The binder, an antibody Fv, covers two helices and the neighbouring strand and loops of an NAD(P)-binding domain-containing protein from Sordariomycetes. This surface mixes acidic and basic side chains with stretches of accessible backbone.

Target sequence, possibly one domain of the protein: MSTVLVAGGTGSIGRAIVEALVEQGKFKVTVLGRKSNAELEERLGARVIATDYGTVDGLVSILEENKVDTVISALGGLAPPDAEKALIHAAEASSVTRRFIPSVFGVKYRPEYA

Starting Fv: VH: QVQLQQSGPGLVKPSGTLSLTCAVSGASISRGGLWSWVRQSPGRGLEWIGGINYDGETYYSPSLKSRVTMSVDQPKNQFSLHLTSVTAADTAVYYCARTNNIGLYWGQGTLVTVSS VL: DIQLTQSPSSLSVSVGDRVTITCRASQAIGKDLAWYQQKPGKAPKLLLYAASTLRSGVPSRFSGSGSGTDFTLTISSLQPEDFATYYCQHNDLPLFFGGGTKVEIK

Co-folded model of the target and the binder:
């Protein structure tokens, strides 16, 4: 079963993505968020890993330990500066990650031509 | 709040087919992730049999896959297990469960005895 | 194929005792491990998931630890309602369960 990680998955749009993936029953879903607690994880049906996106190596460890095949970014305006850039670098460096899907917020993350 | 109610015969003859149904309330089966069957016996302990999602895609235990079929009935909000060619080794308490990335949420279980 | 080996298979203990149960996975599974409590005649109930996260409503005397291959469930001071069988479970498909640990009154 494919493992999908949703960054920013505790925000309003990110939560909707997480809930849709979990409801399909076809994916192992892991969420990156600012905070985690049991009530939130149980409501989502998915593990939430708290991160501040502080280092690329820390993000690589998360991706590899959880065998993340696909990263979906739902990072929005409340995310730390450069969080998606660090995540992209981590996905590139990860030995198990094959795909990065930029945010449905497209405007914020898409046209930067990195 | 999701409730799982099992039904089906408690006695099955050897070489026959074990058939169980799980009715789901408090959630739509189409929105609940993976719906599983697990059994428990003194000799084998807890054993996951398989699971099915709302559109009928199945995931079966490698050890049982040749004898197992599952189905979903979305209008009735139910899912079912069929295990063929049963022997005494298939005597167990059978549970249906909702399965997600946190864990299993179990129904009440029903004992199925395989005996002549 | 993941095999989960629980130790011990049974314990005879008294109310107030500290109880420690181990679960060893045959290969690294990260933190994809859950713990269930089962009383006679009842379905298993989820206690902990993701190795160490208590399910809402589970008493704080229960704790879990581990990552990779070695995992532990601890009950800091056993209560009368804690006499039960405990199972670990690898929570990724296909699902695998440990053999169980029966915690009995001494």
């Amino acid at each position: 079963m494919s493992t999908v990680l949703v960054a920013g998955g505790t925000g309003s749009i990110g939560r909707a993505i997480v809930e849709a993936l979990v409801e399909q029953g076809k994916f192992k879903v892991t969420v990156l968020g600012r905070k985690s607690n049991a009530e939130l994880e149980e409501r989502l049906g998915a593990r939430v890993i708290a991160t501040d996106y502080g280092t690329v190596d820390g993000l690589v460890s998360i991706l590899e330990e959880n065998k993340v095949d696909t990263v979906i970014s739902a990072l929005g305006g409340l995310a730390p500066p450069d969080a998606e850039k660090a995540l992209i670098h981590a996905a590139e460096a990860s030995s198990v990650t094959r795909r990065f899907i930029p945010s449905v917020f497209g405007v914020k993350y898409r046209p930067e031509y990195a | 709040q999701v409730q799982l109610q099992q039904s089906g015969p408690g006695l099955v003859k050897p070489s026959g087919t074990l058939s169980l149904t799980c009715a789901v309330s408090g959630a739509s089966i189409s929105r609940g992730g993976l719906w599983s069957w697990v059994r428990q016996s003194p000799g084998r302990g807890l054993e996951w049999i398989g699971g099915i999602n709302y559109d009928g895609e199945t995931y079966y235990s490698p050890s049982l896959k040749s004898r197992v079929t599952m189905s979903v009935d979305q209008p009735k909000n139910q899912f079912s297990l069929h295990l063929t060619s049963v022997t005494a080794a298939d005597t167990a308490v059978y549970y249906c469960a909702r399965t997600n990335n946190i864990g299993l949420y179990w129904g009440q279980g029903t004992l199925v005895t395989v005996s002549s | 194929d993941i095999q989960l080996t629980q130790s011990p298979s049974s314990l005879s203990v008294s109310v107030g005792d500290r109880v420690t149960i181990t679960c060893r996975a045959s290969q690294a599974i990260g933190k994809d491990l859950a713990w269930y409590q089962q009383k006679p005649g009842k379905a298993p109930k989820l206690l902990l998931y993701a190795a160490s996260t208590l399910r809402s409503g589970v008493p704080s005397r229960f704790s879990g630890s581990g990552s990779g291959t070695d995992f532990t469930l601890t009950i800091s001071s056993l209560q009368p309602e804690d006499f039960a069988t405990y199972y670990c479970q690898h929570n990724d498909l296909p699902l695998f369960f440990g053999g169980g640990t029966k915690v009995e009154i001494k």

Every structure here is a model, and every gain, loss or tie is calculated, not measured. Numbering runs sequentially along each chain, with no antibody scheme. Binder residues are marked heavy or light. Each trial is made on the reference, the best design so far, and compared with it.

## Trial 1

Q: What does heavy G33D do in CDR-H1?

A: The variant is predicted to bind much more weakly and is dropped. Heavy G33 forms a backbone-to-backbone hydrogen bond with target E23. The variant cannot be placed reliably, but aspartate plausibly crowds this close approach and brings negative charge toward a glutamate.

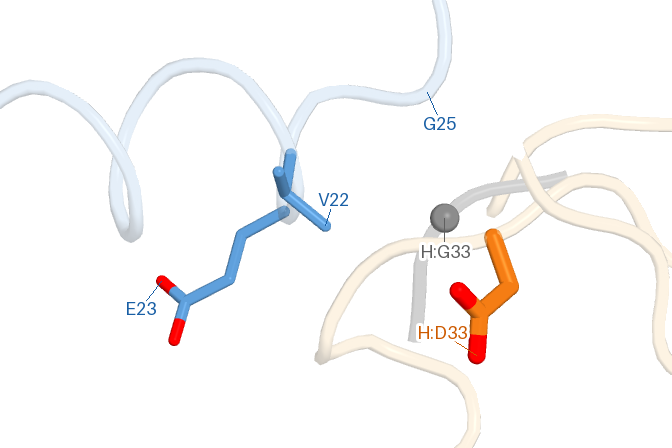
Heavy G33D near target V22, E23 and G25, with the old side chain gray, the new one orange and target residues blue. The close-ups each come from a single predicted structure, whose polar contacts are dashed; the text counts only contacts that most of the models share.

## Trial 2

Q: How does heavy N101K fare in CDR-H3?

A: Predicted affinity is far lower, so asparagine stays. Heavy N101 rests against target K28 and hydrogen-bonds to the backbone of target V29 and G45. No dependable model of the variant emerges. Lysine probably overreaches the asparagine's hydrogen-bonding position and may repel target K28.

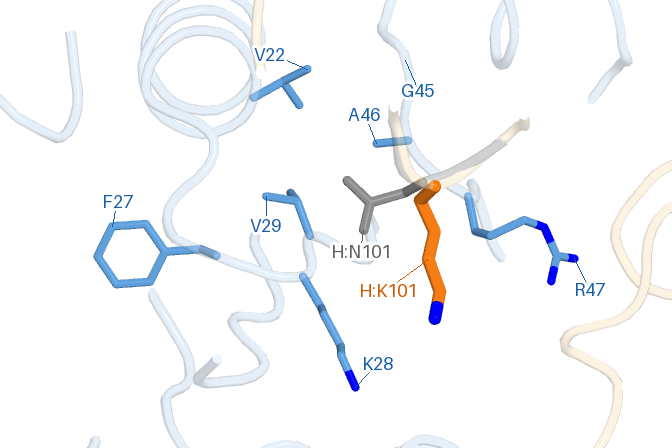
Heavy N101K among target residues including K28, V29 and G45.

## Trial 3

Q: What follows from light L54F in CDR-L2?

A: Binding is predicted to be much weaker, and the edit is discarded. Light L54 only grazes target A38 and E42, and the variant's placement is uncertain, so contacts do not explain the loss. A ring might disturb the loop itself.

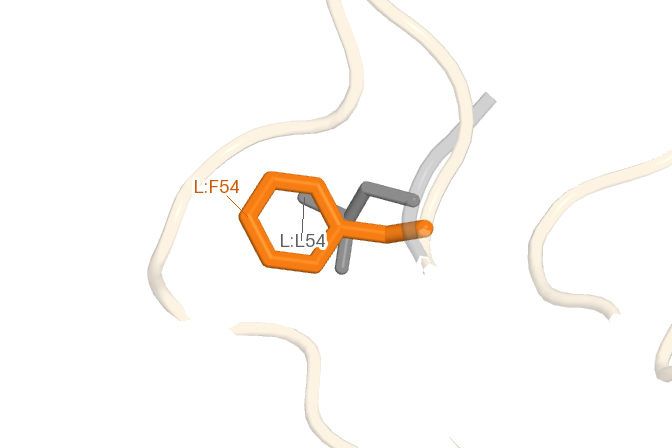
Light L54F, with no target residue close enough to draw.

## Trial 4

Q: What happens with heavy R31K + D55G, in CDR-H1 and CDR-H2?

A: The pair is predicted to bind more tightly and becomes the reference. Heavy K31 keeps arginine's packing and salt bridge with target E23, while heavy G55 gives up a salt bridge to target K26. Nearby, heavy N53 gains a hydrogen bond to the backbone of target Q24, and heavy Y54 now leans on target E23. Glycine may let CDR-H2 settle differently, but neither edit can be credited alone.

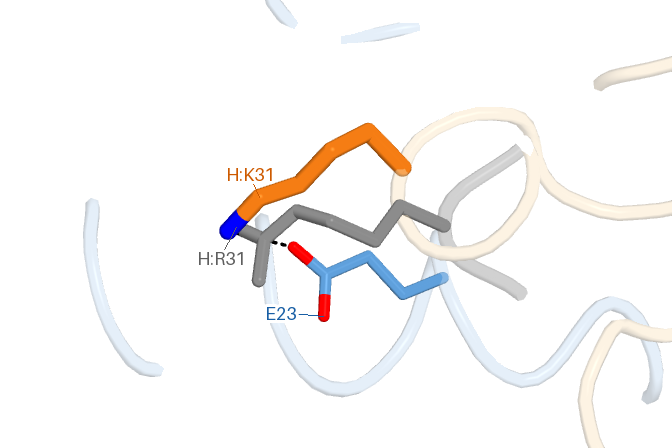
Heavy R31K beside target E23.

## Trial 5

Q: How does light T53I + L54I in CDR-L2 compare?

A: Predicted affinity is about the same, so the reference stands. Light T53 sits against target A38, whereas its replacement only brushes target A38, E41 and R47. Light position 54 remains peripheral.

Elsewhere, light Y49 and S56 lose hydrogen bonds to target A38 and E42, respectively. Heavy Y105 gains one to target E42, and light Y49 and R55 add packing. These exchanges may cancel out.

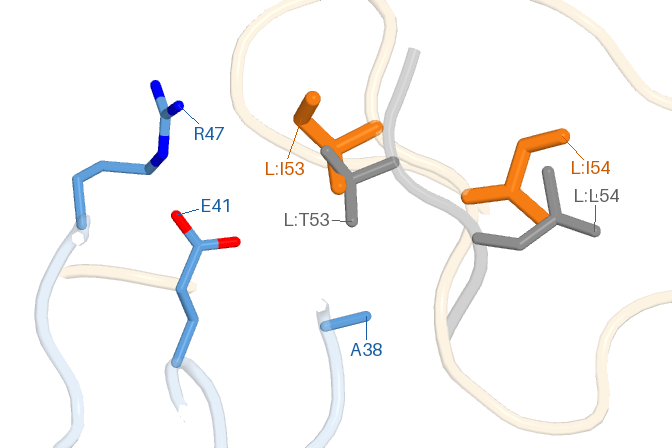
Light T53I + L54I near target A38, E41 and R47.

## Trial 6

Q: What is the effect of heavy N100F in CDR-H3?

A: Predicted affinity falls steeply, and the edit is rejected. Heavy N100 lies against target G45, but phenylalanine finds no lasting contact. Heavy N101 also loses its backbone-to-backbone hydrogen bond with that glycine. The ring seems too bulky for a loop that runs so near the target's main chain.

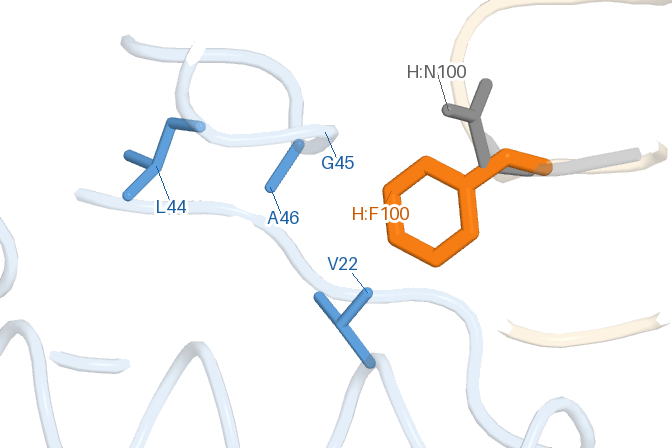
Heavy N100F near target V22, L44, G45 and A46.

## Trial 7

Q: Where does heavy E57D, in CDR-H2, leave the design?

A: It is predicted to bind about as tightly, and glutamate is retained. Both acids form a salt bridge with target K26. The flexible lysine can presumably reach a carboxylate on either length of side chain.

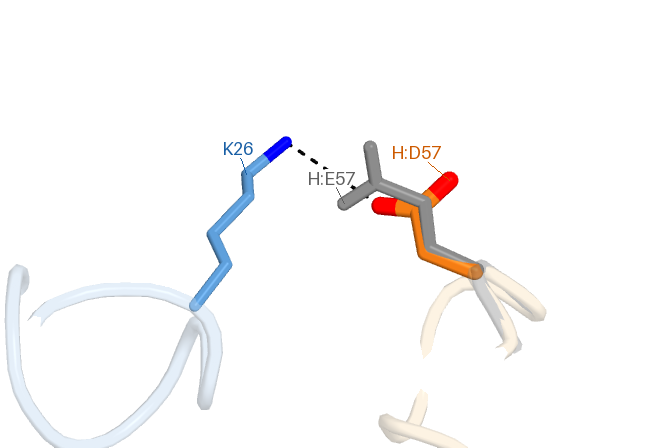
Heavy E57D beside target K26.

## Trial 8

Q: What comes of heavy I102H in CDR-H3?

A: Much weaker binding is predicted, so isoleucine stays. Heavy I102 nestles against target E41, E42, G45 and A46. The variant has no trustworthy bound model, but flat, polar histidine is probably a poor substitute for a branched hydrocarbon on this patch.

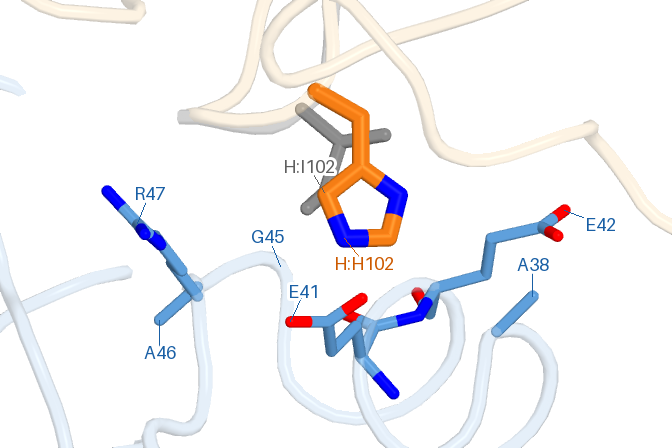
Heavy I102H, laid onto the earlier design's pose, near target residues including E41, E42, G45 and A46.

## Trial 9

Q: What does light D32E do in CDR-L1?

A: Predicted affinity is essentially unchanged, and the edit is not kept. Glutamate preserves the salt bridge to target K28 and adds packing against it. The charge pairing appears to matter more than the extra carbon.

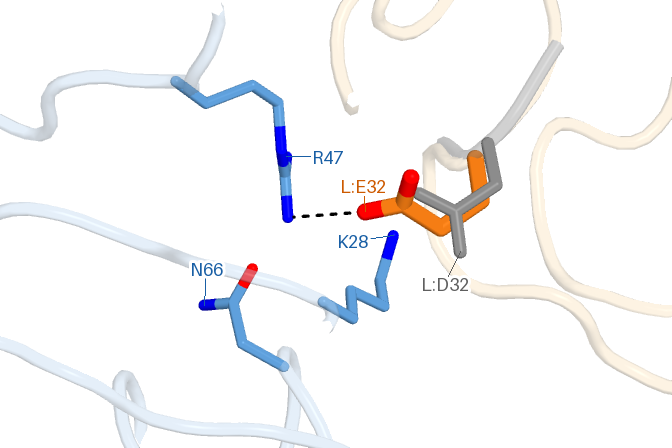
Light D32E near target K28, R47 and N66.

## Trial 10

Q: How does heavy S30Y + light R55Q, in CDR-H1 and CDR-L2, perform?

A: This pair is predicted to bind more weakly and is set aside. Heavy position 30 only skims target E23 with either side chain. Light R55 has a salt bridge to target E42, which neutral glutamine cannot keep.

Heavy Y54 and I102 also lose packing on target E23 and E42, respectively, while heavy N53 and N101 gain some on target G25 and V29. The missing charge is a plausible cause, though the edits are not tested separately.

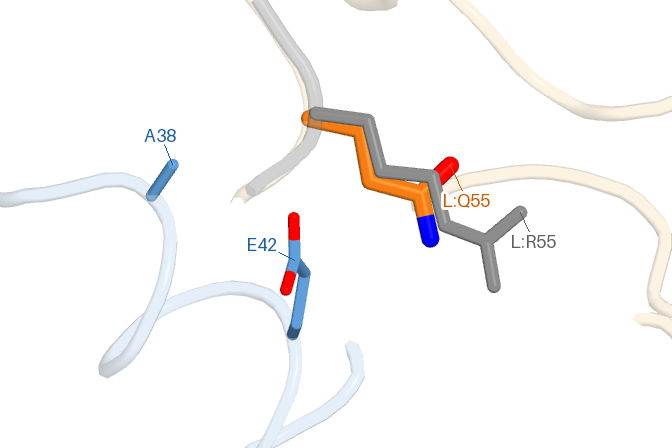
Light R55Q near target A38 and E42.

## Trial 11

Q: What results from heavy Y105L in CDR-H3?

A: There is no appreciable change in predicted affinity, and the reference holds. Tyrosine makes only glancing contact with target E42, and leucine makes no stable contact. This edge position seems to contribute little.

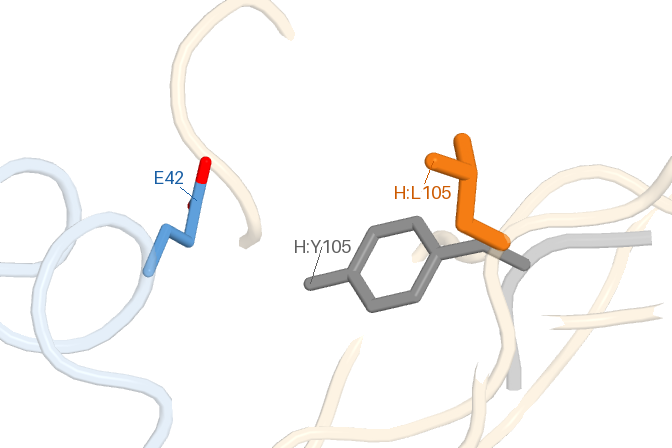
Heavy Y105L near target E42.

## Trial 12

Q: What happens with light K31W + L54W, in CDR-L1 and CDR-L2?

A: Predicted affinity is lower, so neither edit is adopted. Light K31 sits near the like-charged target R47, and tryptophan instead packs against target R47 and N66, which looks favorable. Light W54 stays at the fringe of target A38, while light Y49 loses its hydrogen bond to that residue's backbone. Trial 3 makes the ring at light position 54 a suspect, but this pair cannot settle the cause.

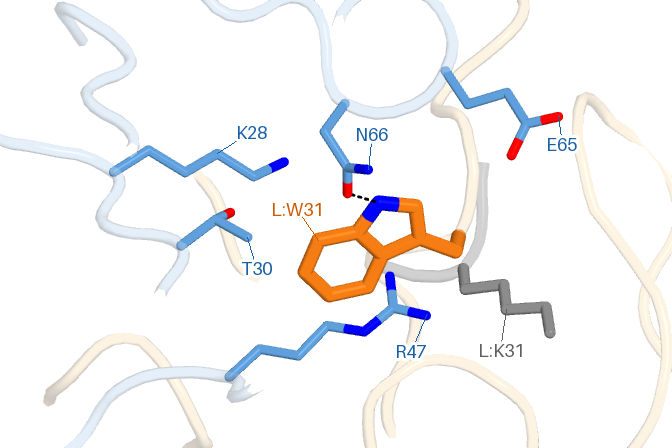
Light K31W among target residues including K28, R47 and N66.

## Trial 13

Q: How does heavy Y54I fare in CDR-H2?

A: It is predicted to bind more tightly and is carried forward as the reference. Tyrosine packs against target E23, whereas isoleucine has no persistent target contact. The gains appear elsewhere: heavy N53 packs on target G25, heavy Y59 on target M1 and heavy N101 on target V29. Removing the ring may let the surrounding loops sit closer.

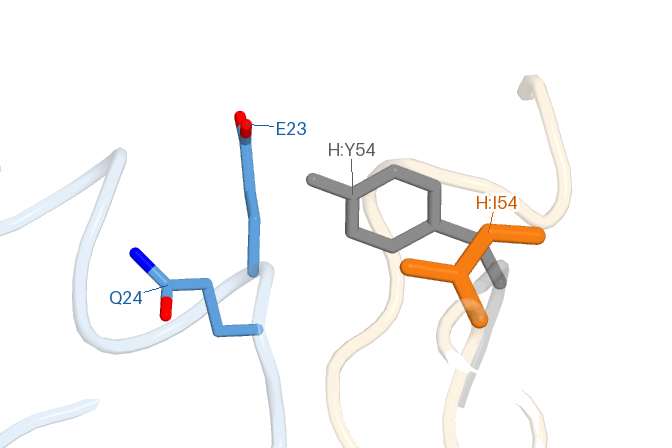
Heavy Y54I near target E23 and Q24.

## Trial 14

Q: What is the effect of heavy E57R in CDR-H2?

A: Predicted affinity is much lower, and the edit is abandoned. The salt bridge to target K26 disappears, and arginine finds no stable partner. Heavy N53 and N101 lose packing on target G25, K28 and V29, while new contacts form with target Q24, K26 and F27. Since aspartate is tolerated here, the reversed charge is the likely problem.

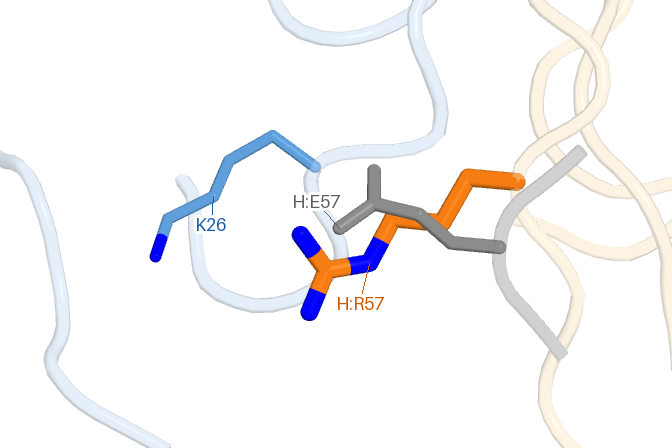
Heavy E57R near target K26.

## Trial 15

Q: What follows from heavy N53R + light Y49I, in CDR-H2 and the light framework?

A: The variant is predicted to bind far more weakly, leaving the reference in place. Heavy N53 hydrogen-bonds to the backbone of target Q24 and packs on target G25. Light Y49 lies against target A38 and E41 and hydrogen-bonds to the latter. The variant's position is unresolved. Arginine may be too long, and isoleucine lacks tyrosine's ring and hydroxyl, so either or both could be responsible.

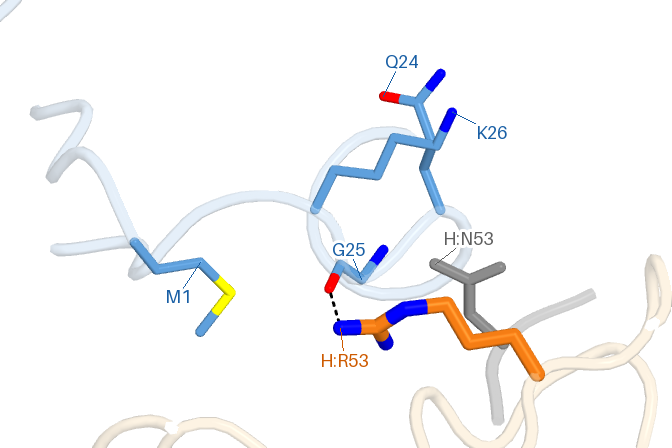
Heavy N53R near target M1, Q24, G25 and K26.

## Trial 16

Q: What does heavy I102F do in CDR-H3?

A: Weaker binding is predicted, and isoleucine is kept. Phenylalanine covers the same target patch and also reaches target R47. However, heavy N100 loses its packing on target G45, and heavy N101 loses both its packing on target V29 and its backbone-to-backbone bond with target G45. The ring probably displaces its neighbours. Together with trial 8, this suggests that shape matters here as well as hydrophobicity.

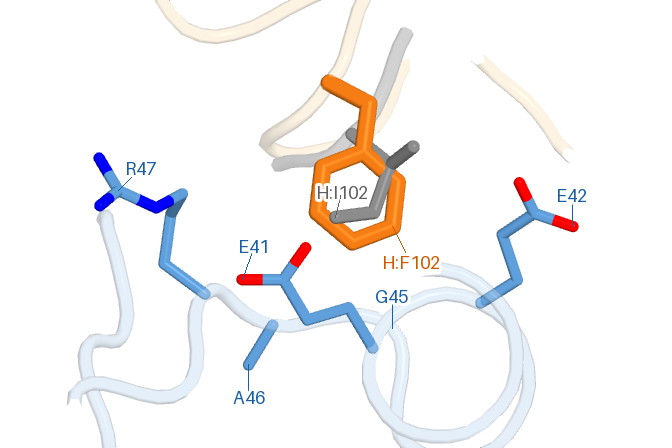
Heavy I102F near target E41, E42, G45, A46 and R47.

## What the target favors

The best design carries heavy R31K + Y54I + D55G. Its predicted affinity is far higher than the starting design's, and its modelled interface is moderately confident.

Final Fv: VH: QVQLQQSGPGLVKPSGTLSLTCAVSGASISKGGLWSWVRQSPGRGLEWIGGINIGGETYYSPSLKSRVTMSVDQPKNQFSLHLTSVTAADTAVYYCARTNNIGLYWGQGTLVTVSS VL: DIQLTQSPSSLSVSVGDRVTITCRASQAIGKDLAWYQQKPGKAPKLLLYAASTLRSGVPSRFSGSGSGTDFTLTISSLQPEDFATYYCQHNDLPLFFGGGTKVEIK

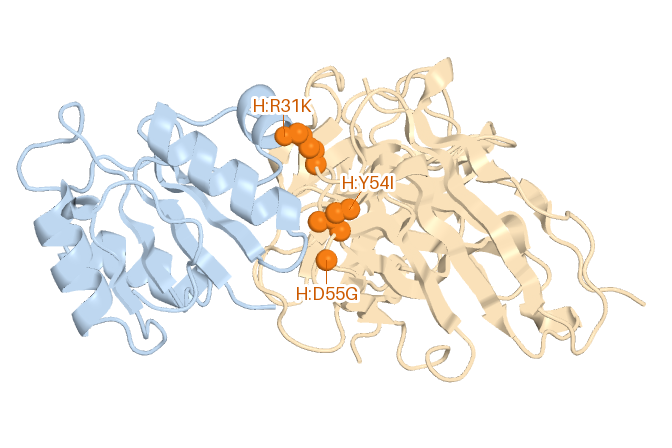
The whole final complex, with the target pale blue, the binder pale orange and side chains that differ from the start as orange spheres.

The predictions favor a close-fitting CDR-H3, with compact polar asparagines at heavy 100 and 101 along the backbone of target V29 and G45, and branched isoleucine at heavy 102 against target E41 to A46. They also favor glycine at heavy 33 and isoleucine over tyrosine at heavy 54. Heavy N53 and light Y49 supply hydrogen bonds and seem worth keeping, although they are only tested together.

Around these positions, the models pair opposite charges. Heavy K31 and light R55 meet target E23 and E42, while acids at heavy 57 and light 32 meet target K26 and K28. Either acid serves at those last two positions.

The predictions argue against positive charge at heavy 57 or 101, aspartate at heavy 33, and rings at heavy 100, heavy 102 or light 54. On this surface, an added contact appears to be worth little if it pulls neighbouring residues away from the target's backbone.